# Side-chain variants of a minibinder against a GIY-YIG protein

The target is a GIY-YIG domain-containing protein from Pseudomonadota: MKQWYFYILENNGCTYAGVSPEPYRRLRQHNQEIKGGAKYTTSKSPEWRHLCIVEGFRTKIEAMQFEWAVKHAPPRNVGGIISRIRKMYTVCCREKWTSKAPLAREVPLTIHWHLPIADHPVNTLPSYVNEQVTRH

The starting design is a helical binder of 64 residues: MRKYKDFDDFLQAILKLYEKHGEEFLFLANDYSDYADANGILDELDYLSIDELEEKFFEWKEEQ

Folding the sequences together gives this model.
Amino acid sequence: MKQWYFYILENNGCTYAGVSPEPYRRLRQHNQEIKGGAKYTTSKSPEWRHLCIVEGFRTKIEAMQFEWAVKHAPPRNVGGIISRIRKMYTVCCREKWTSKAPLAREVPLTIHWHLPIADHPVNTLPSYVNEQVTRH
Amino acid sequence: MRKYKDFDDFLQAILKLYEKHGEEFLFLANDYSDYADANGILDELDYLSIDELEEKFFEWKEEQ
């Protein structure tokens, strides 16, 4: 069973978020090292980096539900790295990410931070959502 | 008029298009949704039928 990930990218203050079964290969696409990057990301310099990668989704549907919930979280017309992090935390605190999603506590997630985050929200995540700093 | 009862109903339409077109569509949908969210136009998708979503996303691809 292929595992699916939600990820957030950073590039000089710009951000991008998506889902992929291969987030490292997807990053290479966004940086134009291989074919297939997104229109927005390839319009920027090839300096995209993972801000975080989220694992724990049991299906691609669950990853998509999470992704779209984050993108739809208020405030809907405010972008940027800090706003996206806050939206992700807001969704993580919901009982269900969407009305038809499973109970969030049944899908424990791990957020792998790849970059240090200054001023990110200091909220108590549910006990079933874990954070780790991923260094090479 | 809104085409979807709720957000999960909308996701079913996206999944149907993903089943039809494969991973290319998933990545195209991710790209558009990220752009639309950043520009405050994501709600416009609620008013598009499945066929109109398909057209929207592939027109987006062709504008690259």

The binder's first helix lies along the target helix bearing Lys60, Met64, Trp68 and His72, and reaches the loop from Thr98 to Lys100. Its second helix meets the target strand around Tyr16, as well as Lys39, Lys71 and Arg84, while its third sits beside target His72 and Arg76.

All structures and binding effects here are computed rather than measured, and may be mistaken. Each variant mutates the working design, meaning the best binder so far.

## The first helix and its surroundings

The first variant combines p.Leu15Ser and p.Glu23Asp. Leu15 rests against target Ile61 and Met64, while Glu23 has no stable partner. Predicted association is on par with the starting design, which is kept. Ser15 only grazes those residues, but Asp23 meets target Trp4 and pairs with Lys60, so a gain may offset a loss.

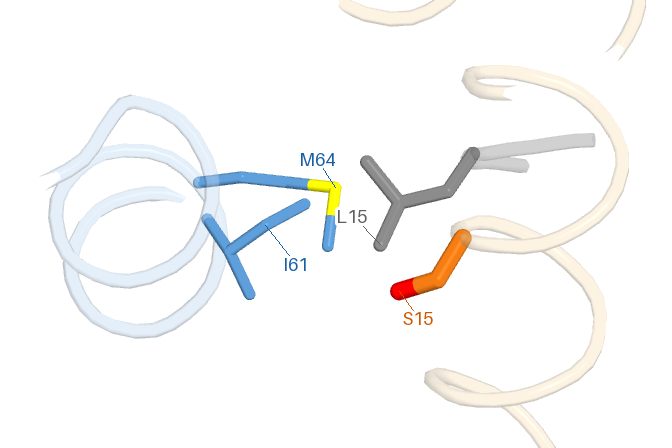
p.Leu15Ser beside target Ile61 and Met64, with the old side chain gray, the new one orange and target residues blue. In every panel, a dashed line is a polar contact in that particular model; the text goes by what most predictions agree on, which may be fewer bonds.

Binder Phe7 contacts target Trp68, His72 and Thr98. When p.Phe7Tyr is introduced, predicted binding holds steady, and Phe7 stays. The tyrosine hydrogen-bonds to target Arg76 and the His72 backbone but leaves Trp68, plausibly an even trade.

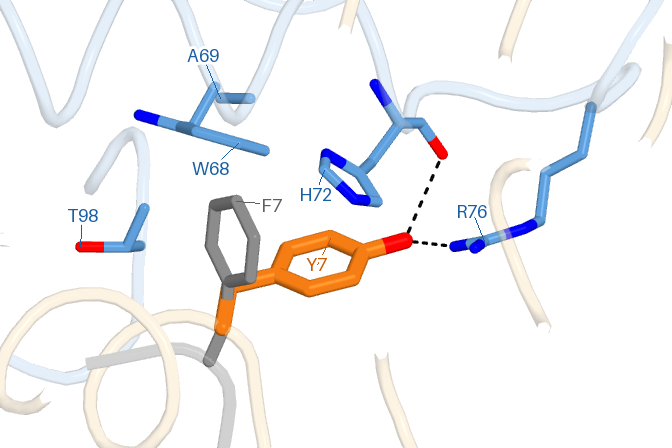
p.Phe7Tyr among target Trp68, His72, Arg76 and Thr98.

## The second helix and the target strand

The mutations p.Asp31Asn, p.Asp37Asn and p.Leu45Lys come together. On the target, Asp31 engages Tyr16, Ala38 and Lys39, Asp37 pairs with Arg84 and Lys87, and Leu45 touches Trp68. The predicted advantage goes to the working design. The variant cannot be placed reliably, but removing two acids and adding a lysine probably suits this basic surface poorly.

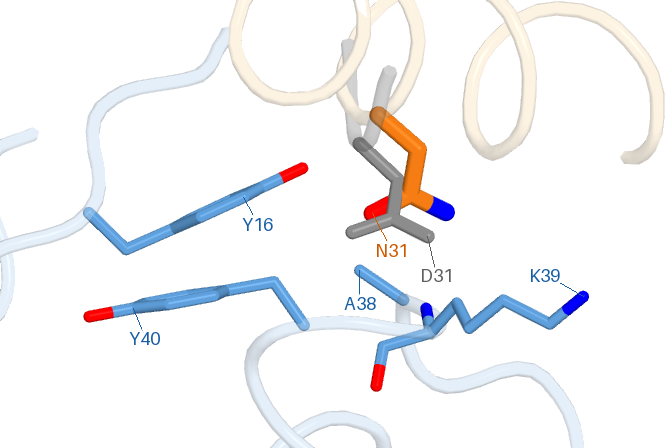
p.Asp31Asn near target Tyr16, Ala38 and Lys39.

In p.Asp34Glu, the original aspartate touches target Tyr16, bonds to the Ala17 backbone and pairs with Arg84. Predicted association is favored over the working design, and the mutation is carried forward. Glu34 keeps these partners and adds a salt bridge to target Lys71. Its extra methylene likely lets one carboxylate reach both positive charges.

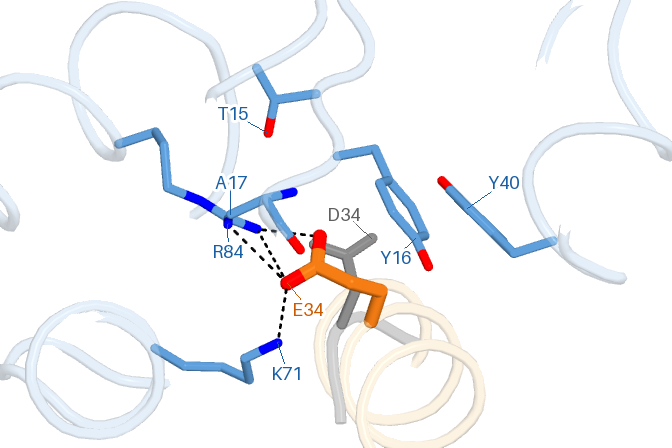
p.Asp34Glu with target Tyr16, Ala17, Lys71 and Arg84.

Binder Asp31 now hydrogen-bonds to the backbone of target Lys39 and Tyr40. When p.Asp31Gln is introduced, predicted binding declines. Gln31 retains only a contact with target Ala38, suggesting that a short carboxylate fits this backbone better than a longer amide.

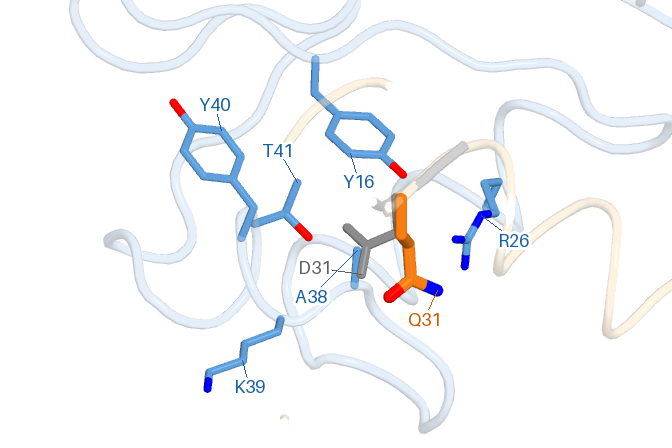
p.Asp31Gln beside target Ala38, Lys39 and Tyr40.

The next variant pairs p.Phe7Tyr, against target Trp68 and His72, with p.Asp31Gly, at the same Lys39–Tyr40 backbone. The working design has the computed advantage. Binder Tyr7 again bonds to target His72 and Arg76, while Gly31 makes almost no contact. Since the tyrosine alone is neutral in the starting design, the missing aspartate is the likelier cause.

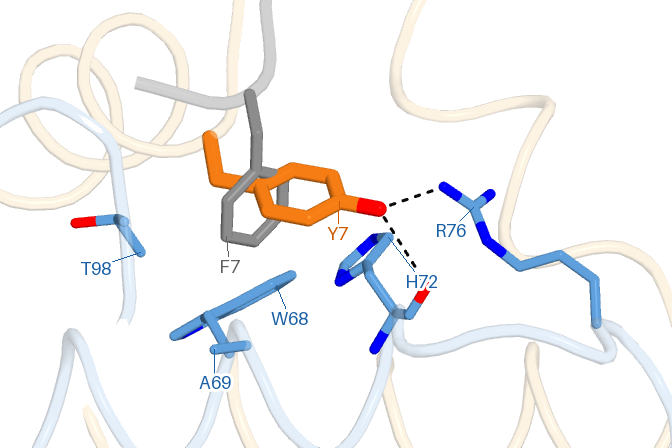
p.Phe7Tyr with target Trp68, His72 and Arg76.

## The basic patch and flanking loops

The mutations p.Tyr35Met, p.Leu42Tyr and p.Asp43Val replace residues that meet, respectively, target Tyr40, the Lys71–His72 pair and Arg76. Predicted association is strongly disfavored relative to the working design. No dependable bound structure emerges. Crowding at position 42 or loss of the Asp43 salt bridge could contribute.

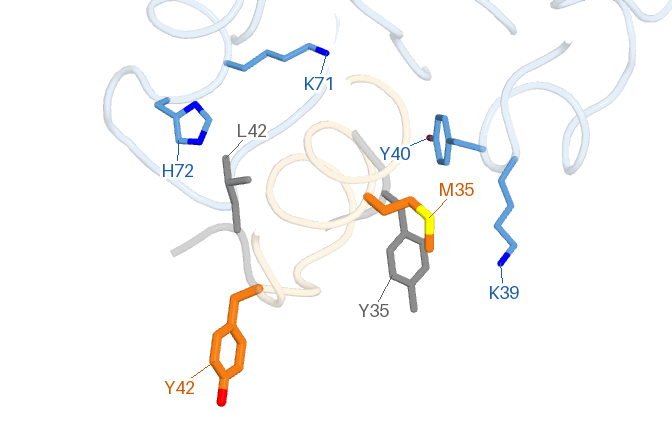
p.Leu42Tyr and p.Tyr35Met near target Tyr40, Lys71 and His72.

Binder Glu34 bridges target Lys71 and Arg84, and binder Leu42 leans on target Lys71 and His72. When p.Glu34Ala and p.Leu42His are introduced, predicted binding declines sharply. The binder's placement is uncertain. Alanine cannot form salt bridges, though the more polar histidine may share the blame.

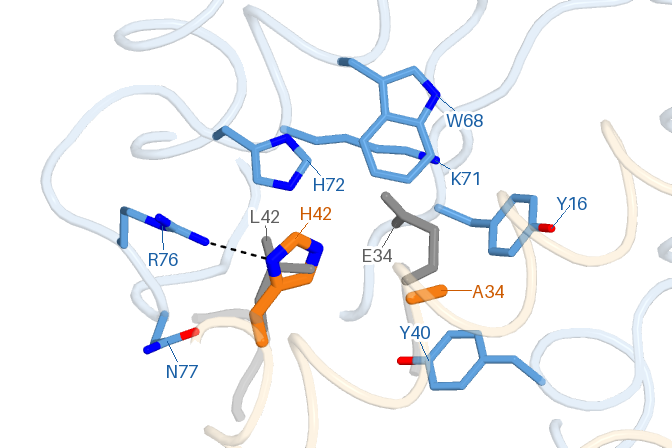
p.Glu34Ala and p.Leu42His with target Tyr16, Lys71 and His72.

Another variant carries p.Asp8Leu, p.Asn30Val and p.Asp31Met. All three original residues hydrogen-bond to the target: Asp8 to the Thr98 loop, Asn30 to Tyr16, Ala17 and Lys71, and Asp31 to Lys39 and Tyr40. The working design has a large predicted advantage. The new contacts are unresolved, but nonpolar replacements would presumably leave polar target groups without partners.

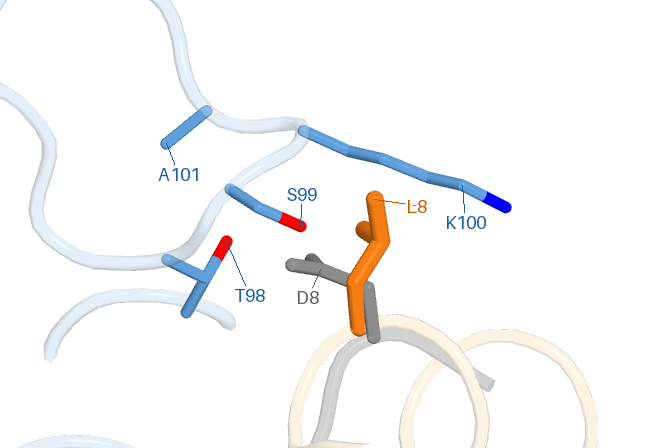
p.Asp8Leu, laid onto the working design's pose, beside target Thr98, Ser99 and Lys100.

The mutations p.Phe7Ala, p.Asn30Gln and p.Asp37Ile alter the ring against target Trp68, the amide bonded to target Tyr16 and an acid paired with target Arg84. Predicted association is strongly favored, and this variant becomes the working design. On the target, Ala7 touches His72, Gln30 bonds to Tyr7, Tyr16 and the Val19 backbone, and Ile37 lies against Lys71 and Asn77. Longer reach along the strand and new nonpolar packing may both help, but no mutation is isolated.

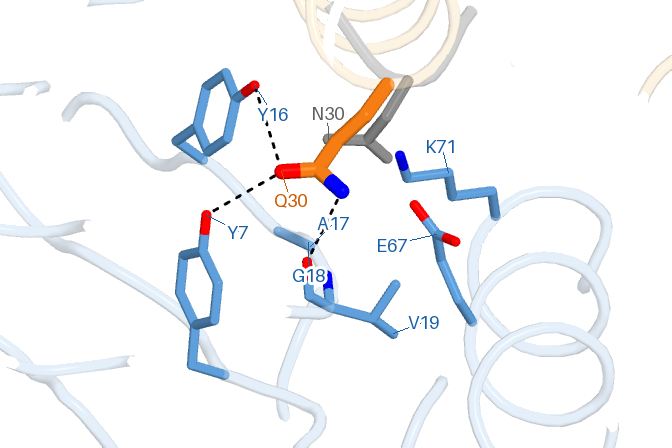
p.Asn30Gln among target Tyr7, Tyr16, Gly18 and Val19.

## The target helix from Lys60 to Trp68

Binder Leu11 sits against target Met64 and Gln65. When p.Leu11Gln is introduced, predicted binding declines. Gln11 keeps both contacts and adds target Trp68 and a bond to the Ile61 backbone, so the contacts do not explain the result. Burying a polar amide may be costly.

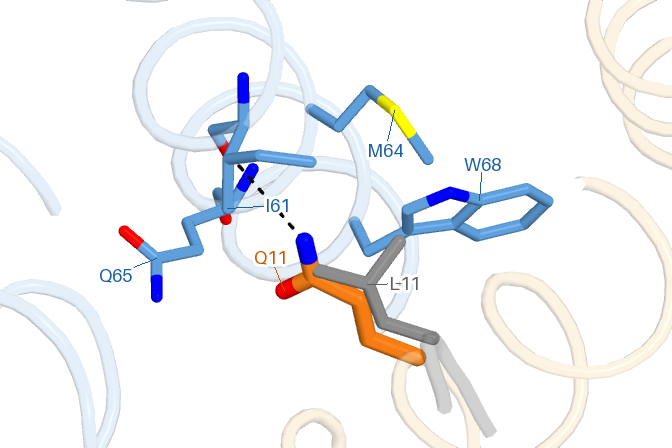
p.Leu11Gln with target Ile61, Met64, Gln65 and Trp68.

Next come p.Asp6Ser and p.Tyr18Glu. Asp6 only brushes target Ser99, while Tyr18 touches and hydrogen-bonds to target Lys60. The variant has a large predicted advantage, and both mutations are kept. Ser6 remains peripheral, Glu18 forms a salt bridge with target Lys60, and binder Arg2 no longer lies close to target Arg76. Better charge matching is a plausible reason, though the mutations' shares are unknown.

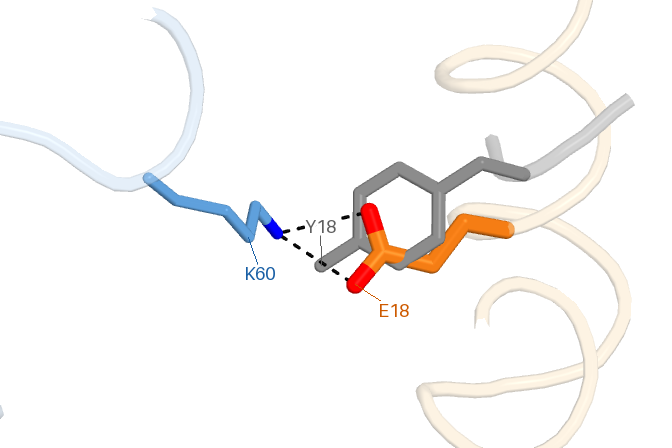
p.Tyr18Glu beside target Lys60.

## Around target Lys71 and His72

The mutations p.Asp8Lys and p.Glu34Tyr replace the acid bonded to the target's Thr98 loop and the acid bridging its Lys71 and Arg84. Predicted association is strongly disfavored relative to the working design. Lys8 merely touches target Lys100, and Tyr34 holds the strand but forms neither salt bridge. Losing both acids beside basic residues probably accounts for this.

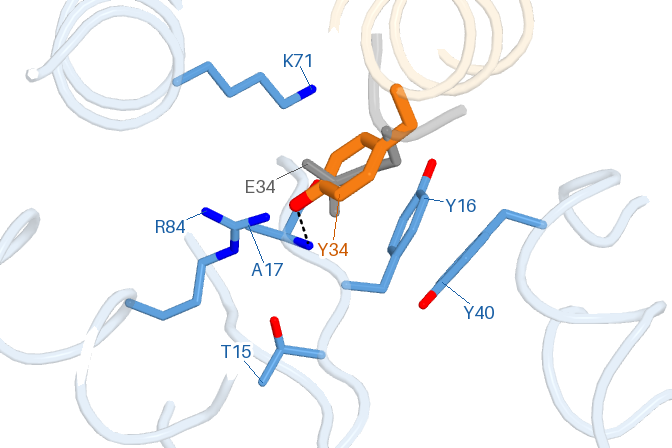
p.Glu34Tyr with target Tyr16, Ala17, Lys71 and Arg84.

A related variant combines p.Glu34Tyr, at the same bridging acid, with p.Leu42Thr, where leucine contacts target His72 and Asn77. With these introduced, predicted binding declines. Tyr34 hydrogen-bonds to target Arg84 and the Thr15 backbone, and Thr42 to target Arg76. These bonds seem not to replace the lost salt bridges and packing.

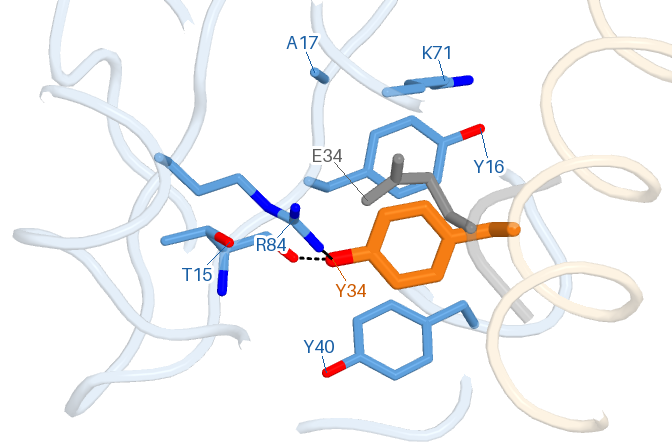
p.Glu34Tyr among target Thr15, Tyr16, Tyr40 and Arg84.

The mutations p.Leu42Tyr and p.Lys61Phe change the leucine against target His72 and a fourth-helix lysine that skims target Lys39. The predicted advantage lies heavily with the working design. Tyr42 adds contact with target Lys71 and a bond to His72, while Phe61 finds no lasting partner. These contacts leave the drop unexplained, although binder Asp8 and Ser33 lose some hydrogen bonding.

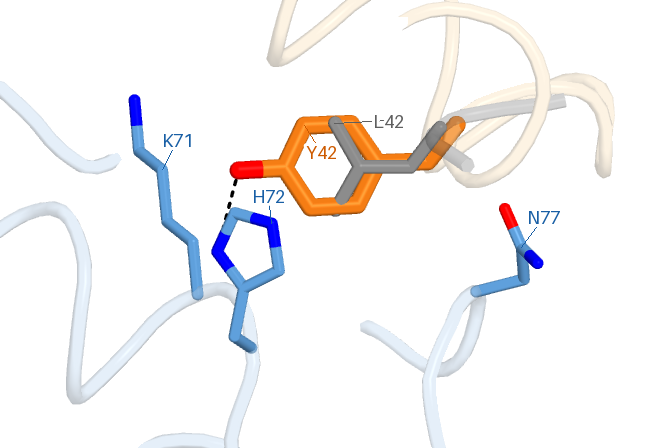
p.Leu42Tyr near target Lys71, His72 and Asn77.

## Target Lys60 and the Thr98 loop

The mutation p.Glu18Asp shortens the acid paired with target Lys60. For this binder, predicted association is strongly disfavored relative to the working design. Asp18 keeps the salt bridge, so charge alone is insufficient. The shorter reach may shift the first helix, as binder Asp8 loses target Gln65, binder Leu11 loses target Trp68, and binder Arg2 again approaches target Arg76.

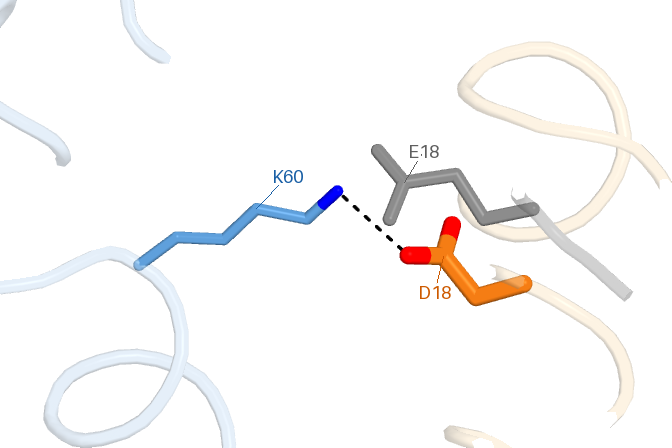
p.Glu18Asp beside target Lys60.

Binder Asp8 bonds to target Gln65 and the Thr98 loop, while binder Phe27 covers target Ser20 and Arg26. When p.Asp8Glu and p.Phe27Leu are introduced, predicted binding holds steady, and the working design stands. Glu8 still bonds to target Gln65 and Thr98, though not to the loop backbone, and Leu27 retains target Arg26. Preserving charge and nonpolar character appears sufficient here.

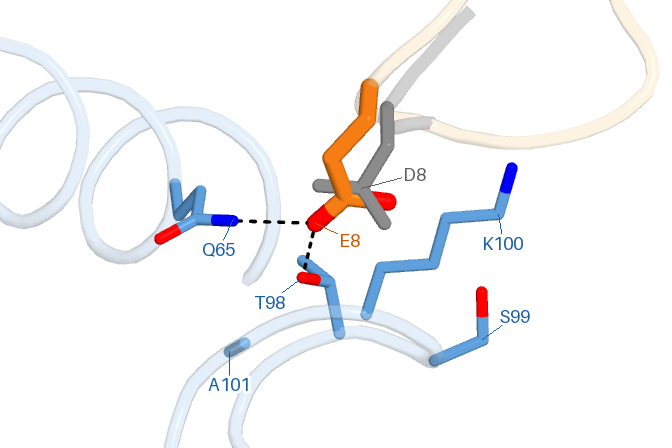
p.Asp8Glu with target Gln65, Thr98, Ser99 and Lys100.

## The whole interface

The best design carries p.Asp6Ser, p.Phe7Ala, p.Tyr18Glu, p.Asn30Gln, p.Asp34Glu and p.Asp37Ile, and is predicted to bind far better than the start: MRKYKSADDFLQAILKLEEKHGEEFLFLAQDYSEYAIANGILDELDYLSIDELEEKFFEWKEEQ

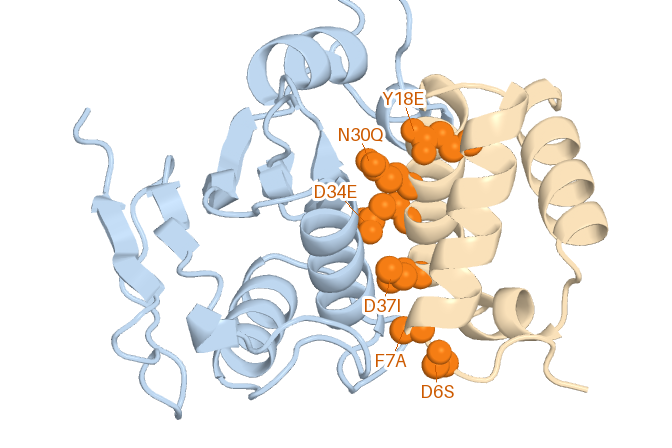
The final complex, with the target pale blue, the binder pale orange and side chains that differ from the start as orange spheres.

The predictions favor a binder that meets this basic target with acids of suitable length. Glutamate outperforms aspartate at position 34, between target Lys71 and Arg84, and at position 18, facing target Lys60. Aspartate is preferred at 31, beside target Ala38, while either acid appears acceptable at 8, against the target's Thr98 loop.

Around these acids, the predictions favor binder Leu11 against target Met64 and Trp68, and the combination of Ala7, Gln30 and Ile37. Binder Leu42 is the safer choice beside target His72, although it is never changed alone. They disfavor removing the acids at 8, 31 and 34 or placing glutamine at 11, and added hydrogen bonds do not by themselves bring better predicted binding.